How does a small protein get a grip on a surface where greasy side chains, charged groups and a stretch of strand backbone lie side by side? The first call for nonpolar cover, while the others need polar partners or water. That was the problem posed by this site on phosphopantetheine adenylyltransferase, a coenzyme A biosynthesis enzyme, here from Gammaproteobacteria.

The target sequence was: MITMIYPGTFDPITNGHLDIINRAAALFPKLIVAVAASPSKKPMFSLAQRLEMVQAATANLTNVEVIAFDGLLAHLILAKNIQGIIRGARTSSDFDYELQLAHLNRLLTNGVESLFFPPSEKWSYVSSTMVREILLHKGDIQKLVPASVFAKISQLA

The starting minibinder, 66 residues long, was: SDEDEEEERRQRRRIKRLLREVLRRSGGDDDDEEIFIYPPIRNPKKGRPKLLFFKNKRDIRKFLAS

This is the structural model for those sequences.
Amino acid sequence: MITMIYPGTFDPITNGHLDIINRAAALFPKLIVAVAASPSKKPMFSLAQRLEMVQAATANLTNVEVIAFDGLLAHLILAKNIQGIIRGARTSSDFDYELQLAHLNRLLTNGVESLFFPPSEKWSYVSSTMVREILLHKGDIQKLVPASVFAKISQLA
Amino acid sequence: SDEDEEEERRQRRRIKRLLREVLRRSGGDDDDEEIFIYPPIRNPKKGRPKLLFFKNKRDIRKFLAS
């Protein structure tokens, strides 16, 4: 059985993330969505809030497990016996960093490979950074995040 | 060197394993769905890894047969 992992900060999870999760969950028998604690990035939402939002957005996907992690992704990959890594690829200019990261993870995990999913046209412009920036200016994010995530964020107001 | 070529063959086998699962679960569904991806195939002698794009099931099948 192949288990894939999709790591990220998800601050917050967006419709772009959910698109990738849906596509990966359809292609592989099991997907772990791994929410990075990422304290040095000073996330807008707490780890608990980000986990709740990811869990709510993926609740209908029976082959998706949501977990938190801190530290090196490679350690989590080895501990969970993961067979591959899912990454989003928003632009070709970001690939140099992603290739270096894929090489490092391959080295640290005894050959676990990375697969990059290009964005669906509908969500090619959406990112957590954009969502956070719109929130800071009191803009409307309803079309950019899953409905369950929008509801949770609205409750925090 | 033989070691570099052996590592490239191992990487291709690992990638092929993942792509066989993609074909198995996709079933004959829409070939226009973009799901891809590439693993960077590293060969230190040749500089930067090559990027392999698989736009549809036909591209995947060609790669598996190679």

Every structure and outcome here was predicted by computation and judged at the interface, and none was measured.

At the outset, the binder's first helix lay across the target's I2, L27, F28 and L115 and reached its E113, while two binder strands met the target's F95, L99 and L115 to F117. Each mutant carried swaps in the binder and was built on the best design so far, the current lead.

The first mutant, F36I with Y38R, was predicted to be a far weaker binder than the starting design. In the first strand, Y38 had rested against the target's F95 and F116, while F36 only grazed the surface. The mutant could not be placed with confidence. Putting a charge beside aromatic rings was a plausible cause, though the swaps were not separated.

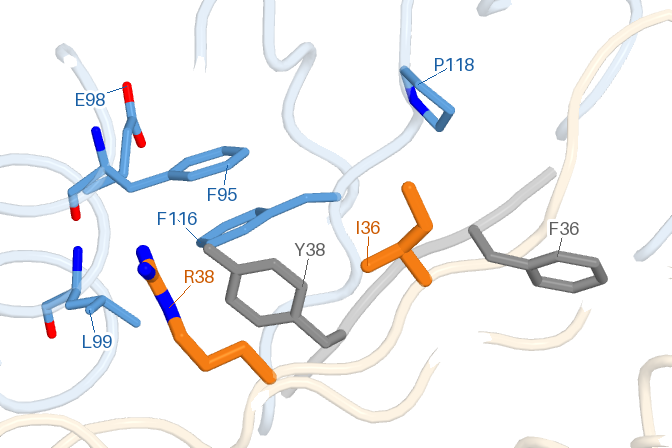
Y38R and F36I are overlaid on the earlier pose near target F95 and F116, with old side chains gray, new ones orange and target residues blue. Throughout, dashed lines are the polar contacts of just the one model drawn; the discussion ignores those that don't recur across predictions.

P40A with R42Y, against the current lead, came out far stronger in the prediction. P40 had leaned on the target's L99. A40 instead touched target F116 and made backbone hydrogen bonds to target R106 and the backbone of target S114. Proline has no amide hydrogen to donate, so replacing it probably let the strands pair. Y42 also settled against target H103, where R42 had found no steady partner, so either swap may have helped. Both were carried forward.

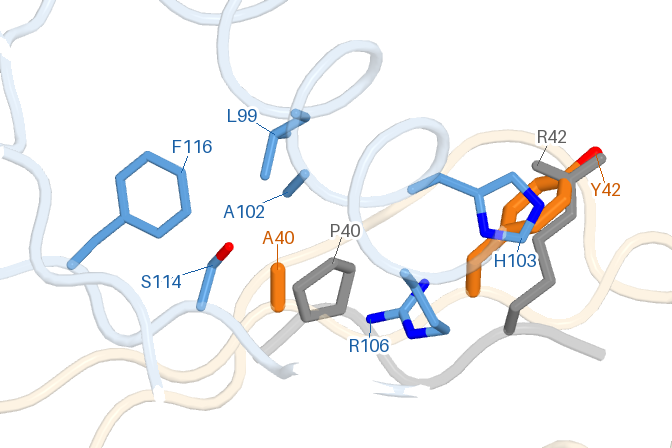
P40A and R42Y are shown with target H103, R106, S114 and F116.

The E21K and I37M variant was modelled as a far weaker binder than the current lead. E21, on the helix, had lain against the target's I2, F28 and P29, and I37, on the first strand, against its L115 and F117. No reliable pose emerged, leaving both the charge reversal and the loss of a branched strand residue under suspicion.

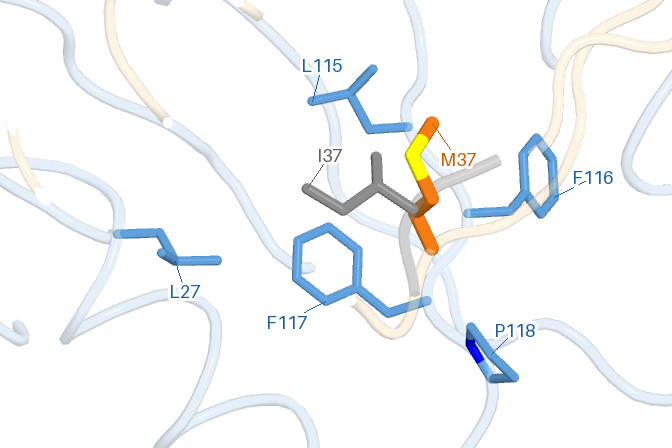
I37M is overlaid on the earlier pose beside target L115 and F117.

The binder bearing I15N and E21Y was expected to engage the target far less tightly than the current lead. I15 had packed against the target's E113, and the mutant's placement was uncertain. Asparagine is polar and a poor helix former, while tyrosine may have been too bulky beside target F28 and P29.

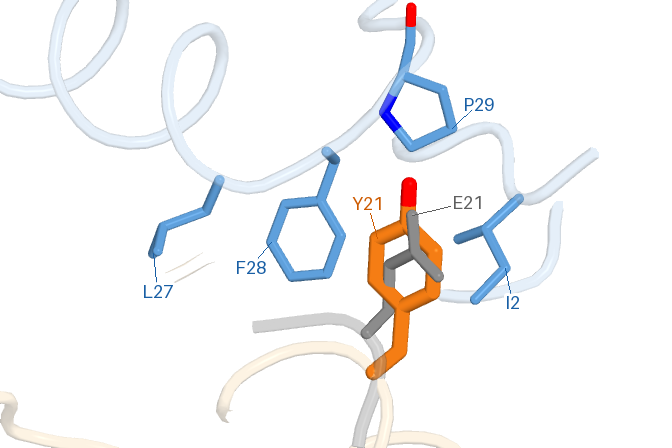
E21Y is shown with target I2, F28 and P29.

As a variant of the current lead, E7Y with E21A and F36A was a far weaker predicted binder. E7 had only brushed the target's R106, but F36 had covered target P118 and hydrogen bonded through its backbone to target R23. With no trustworthy pose to inspect, I could only infer that the alanines removed useful packing.

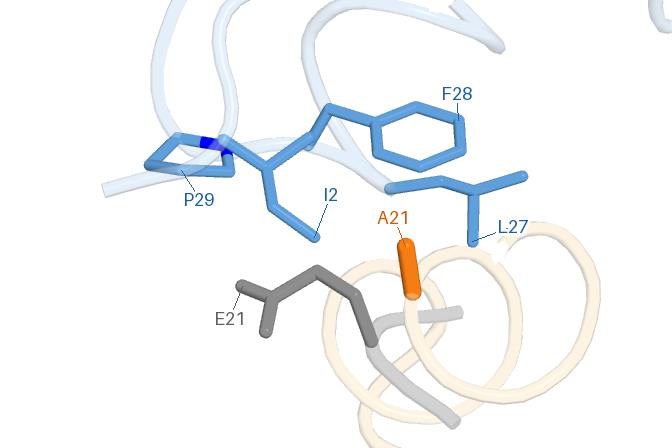
E21A is overlaid on the earlier pose near target I2, F28 and P29.

Q11D, I15Y and K50M together, versus the current lead, were computed to be far weaker. Q11 and I15 had both touched the target's E113, while K50 hardly reached target L99. The mutant found no convincing position. An aspartate near that glutamate might have been repelled, or the tyrosine might have crowded it.

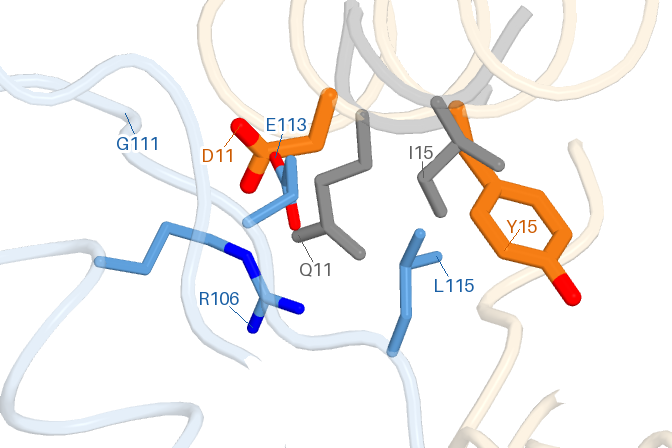
Q11D and I15Y are overlaid on the earlier pose near target R106 and E113.

The V22I, N43D and K50R mutant was predicted to be a stronger binder than the current lead. I22 met the same target residues as valine had, L27 and F28, and nearby binder L18 now reached target F28 too. Position 43 still had no steady contact and position 50 remained marginal, while binder Q11 and R14 lost some packing. An extra carbon filling out the greasy patch seemed the likeliest explanation, though it was not isolated here. All three swaps were kept.

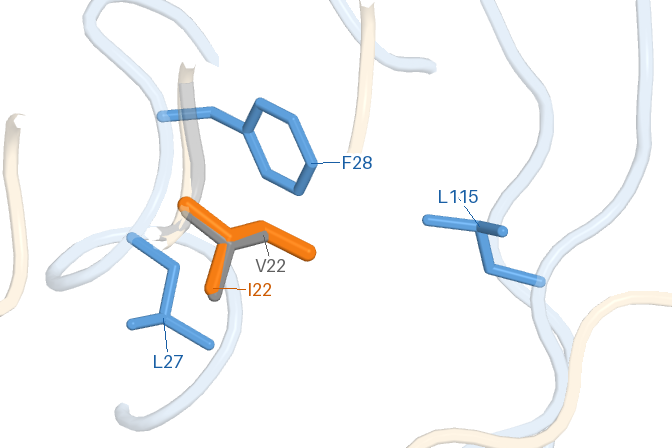
V22I is shown with target L27, F28 and L115.

With Q11R, A40V and Y42S, the binder was modelled to engage the target far less tightly than the current lead. Q11 had hydrogen bonded to the target's R106, whereas R11 set a like charge beside it. V40 touched target L99 and F116 but lost the backbone bonds to target R106 and S114, and S42 gave up the packing on target H103. Binder I37 and P39 also lost hold of target L115, suggesting that the strand had loosened.

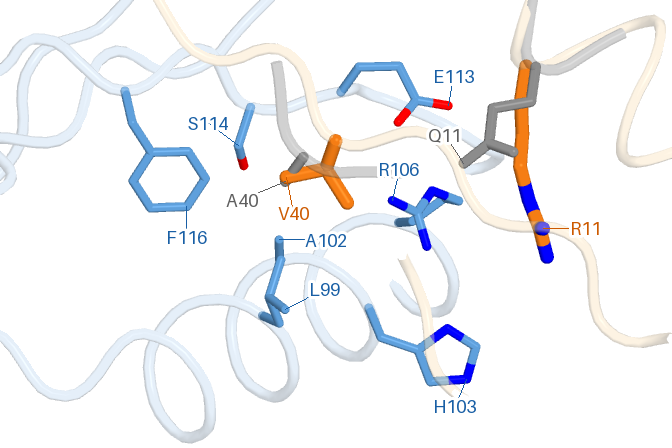
A40V and Q11R are shown with target L99, R106, S114 and F116.

Built on the current lead, R25V with I41D made a far weaker binder by prediction. R25 had stretched over the target's L27, F28 and P29, while I41 scarcely met target R106. No dependable complex was found. Valine is less suited to helices and aspartate to strands, so either might have unsettled the binder itself.

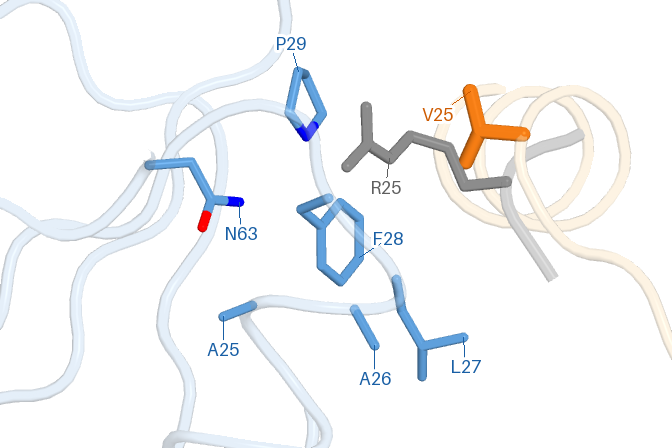
R25V is overlaid on the earlier pose near target L27, F28 and P29.

E21Q with R25Q, set against the current lead, was about equivalent in predicted binding. Q21 retained the contacts with the target's I2, F28 and P29, while Q25 kept only target L27. Apparently neither charge was essential, at least when both went together. The lead stayed as it was.

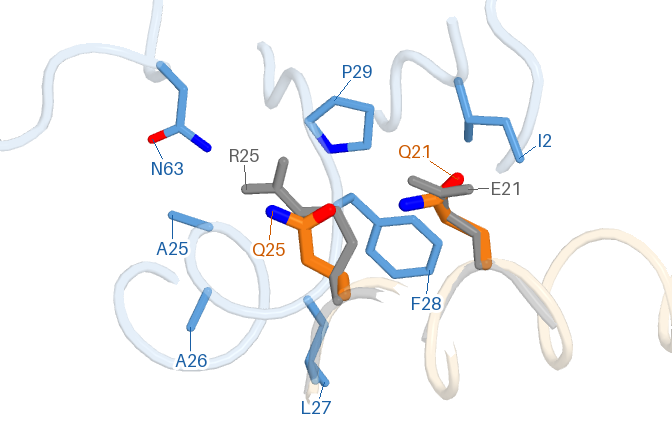
E21Q and R25Q are shown with target I2, L27, F28 and P29.

The I22V and R25W variant was little different from the current lead in computed binding. V22 still met the target's L27 and F28. W25 covered the same residues as arginine and hydrogen bonded to the backbone of target F28, whose contact with binder L18 was lost. The large ring may have offset the smaller valine. Neither swap was kept.

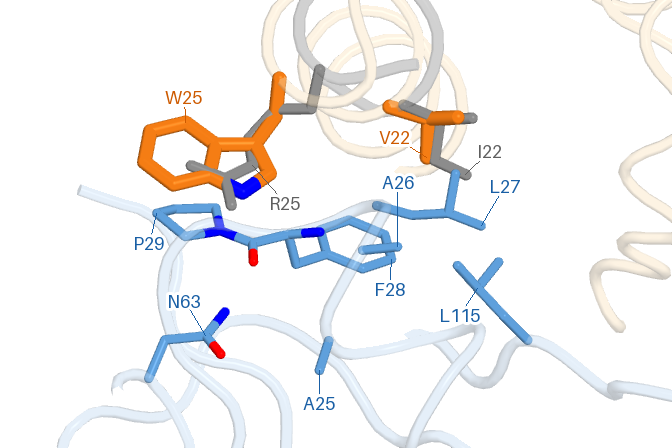
R25W and I22V are shown with target L27, F28 and P29.

The binder carrying Y38R, A40M and I41S was predicted to hold the target far less tightly than the current lead. Y38 and A40 had paired, backbone to backbone, with the target's F116 and S114, and the mutant had no credible pose. Arginine and methionine can make those same bonds, so the trouble may have been charge or bulk beside target F116, or the loss of strand-favoring I41.

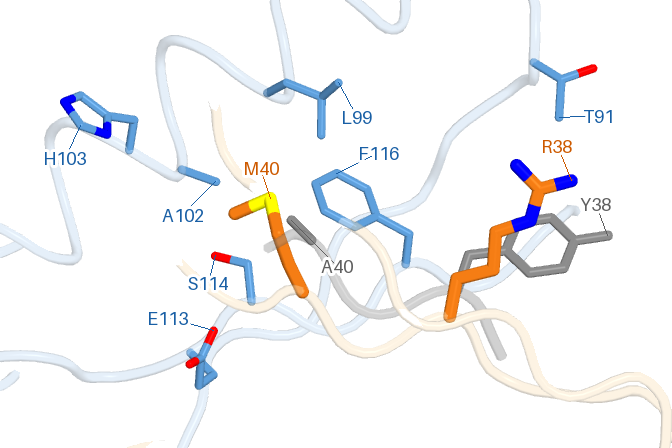
A40M and Y38R are shown with target L99, S114 and F116.

As a variant of the current lead, L18A with I35L and R50K was expected to be a far weaker binder. L18 had nestled among the target's I2, M4, F28 and L115, whereas I35 offered a backbone bond to target R23 and R50 very little. The pose became uncertain. Alanine could hardly fill leucine's space, which made it my main suspect.

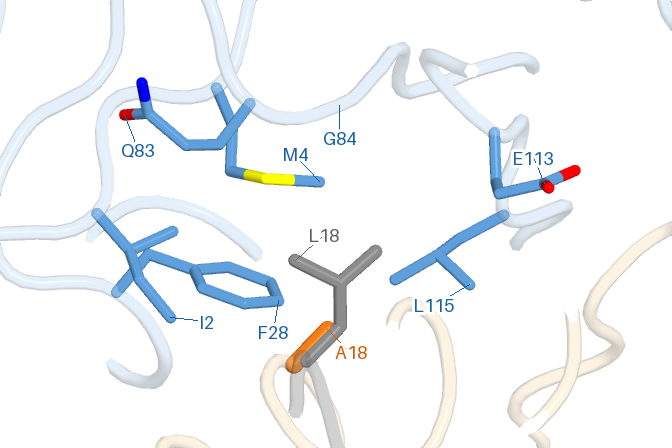
L18A is shown among target I2, M4, F28 and L115.

I15N, E21G and L51V, compared with the current lead, were far weaker in the model. L51, on the second strand, had reached the target's F95, L99 and F116. The mutant could not be positioned reliably. Valine may have fallen short of that cluster, while asparagine and glycine could have destabilized the helix.

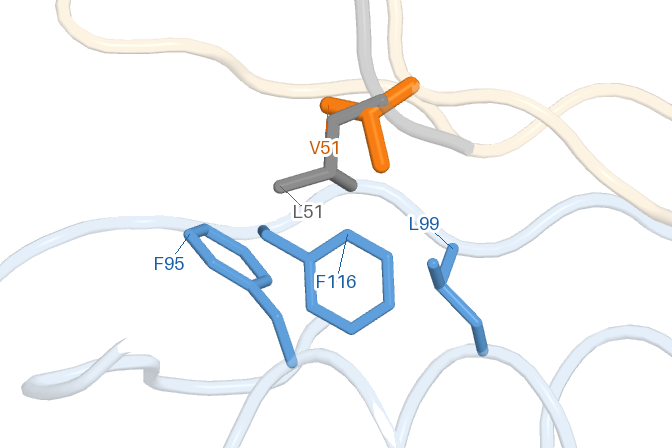
L51V is shown with target F95, L99 and F116.

The P39A and P44Y mutant was a stronger predicted binder than the current lead. P39 had rested on the target's L115, yet A39 only skimmed it, and loop position 44 had no steady contact before or after. Binder Y38 regained target F95, while binder I37 lost target L115. These contacts did not clearly explain the gain, though removing prolines may have relaxed the backbone. Both swaps joined the lead.

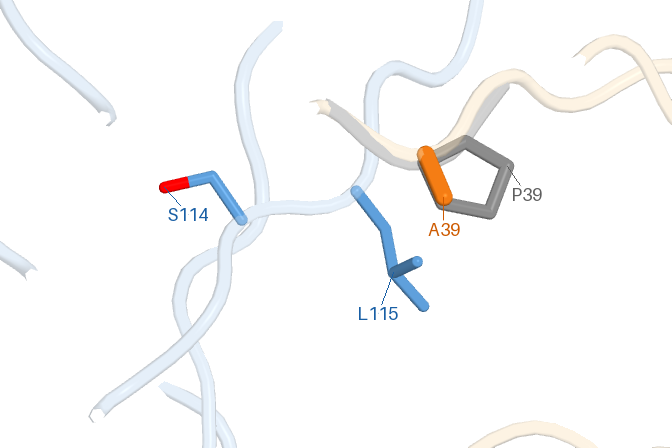
P39A is shown beside target S114 and L115.

Bearing Q11M, I37L and L51M, the binder was computed to engage the target about as tightly as the current lead. M11 exchanged a hydrogen bond to the target's R106 for packing, L37 loosened the contact with target F117, and M51 preserved those with target F95, L99 and F116. Flexible, nonpolar methionine seemed a fair substitute for leucine. The lead was unchanged.

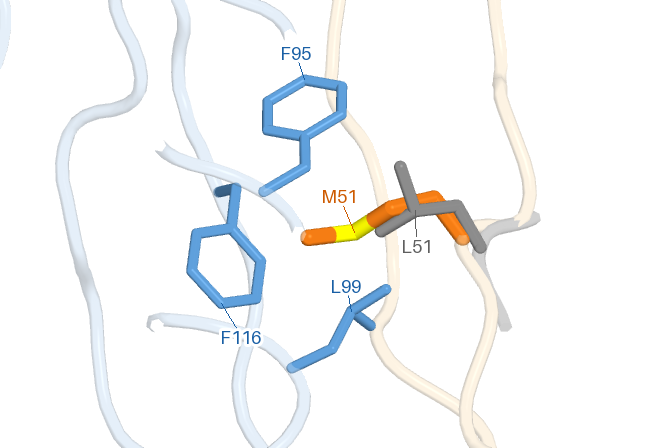
L51M is shown with target F95, L99 and F116.

Introduced into the current lead, I37Y and A39I gave a far weaker modelled binder. Y37 lost isoleucine's contact with the target's F117. I39 did reach target L115, but binder L18 lost target L115 and F28, and binder I15 lost target E113. Extra bulk on the strand had perhaps displaced the helix.

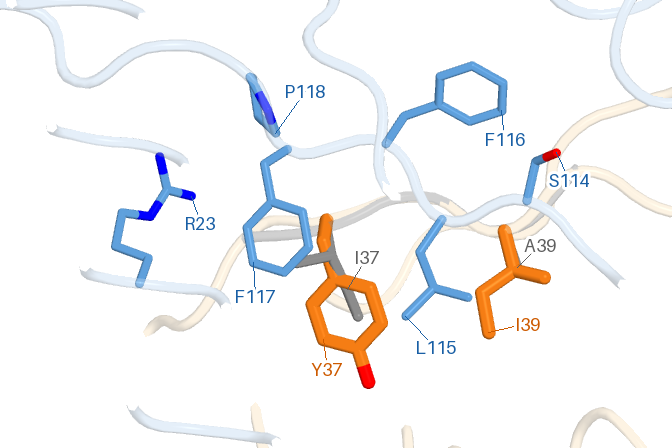
I37Y and A39I are shown with target L115, F116, F117 and P118.

L18K, E21R and I22K, against the current lead, were predicted to be far weaker. The original residues had together covered the target's I2, M4, L27, F28, P29 and L115, and no well-defined pose survived. Burying charges on such an oily surface would cost them their water with little in return, which probably explained the loss.

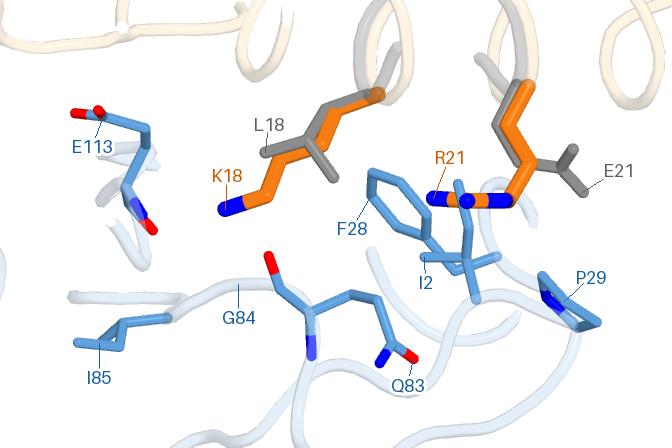
L18K and E21R are overlaid on the earlier pose near target I2, F28 and P29.

The Q11D, I15K and R17F variant was computed to be a far weaker binder than the current lead. K15 formed a salt bridge with the target's E113, and F17 kept target I2 while adding target Q83. But D11 lost the hydrogen bond to target R106 and put a negative charge near target E113, and binder A40 lost its backbone bonds. The local gains apparently could not pay for those losses.

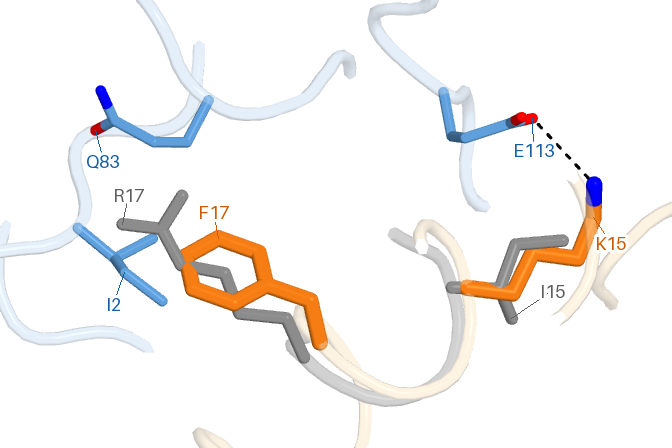
R17F and I15K are shown with target I2, Q83 and E113.

The best design overall therefore carried V22I, P39A, P40A, R42Y, N43D, P44Y and K50R. It was predicted to bind far more strongly than the start, with a confidently modelled interface.

Its sequence was: SDEDEEEERRQRRRIKRLLREILRRSGGDDDDEEIFIYAAIYDYKKGRPRLLFFKNKRDIRKFLAS

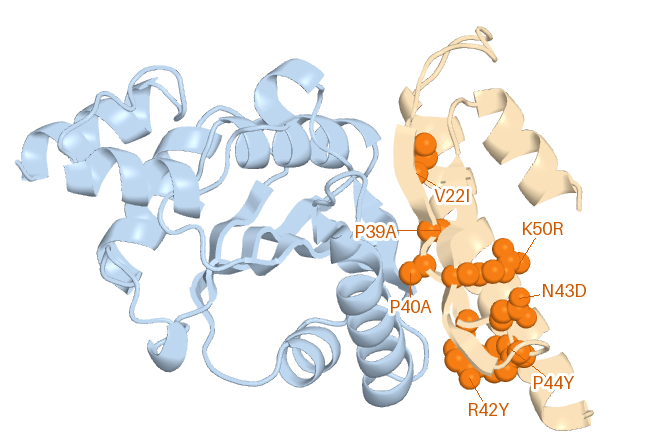
The whole final complex is shown with the target pale blue, the binder pale orange and side chains that differ from the start as orange spheres.

So what did this target want? On the binder's helix, the predictions favored nonpolar side chains over the patch around target F28, with leucine at 18 and isoleucine, or possibly valine, at 22. Glutamate or glutamine suited 21, and arginine, glutamine or tryptophan served at 25. Near target R106 and E113, they favored an uncharged residue at 11 and isoleucine at 15, with binder R14 supplying a salt bridge.

On the binder's strands, they favored backbone pairing with target S114 and F116, alanine at 39 and 40, an aliphatic residue at 37, tyrosine at 38 and 42, and leucine or methionine at 51. Because swaps always came in groups, the things to avoid remained inferences: charge on the greasy patches, a shortened side chain at 18, either charge at 11, and proline or bulk at 39 and 40, where the two backbones needed to meet.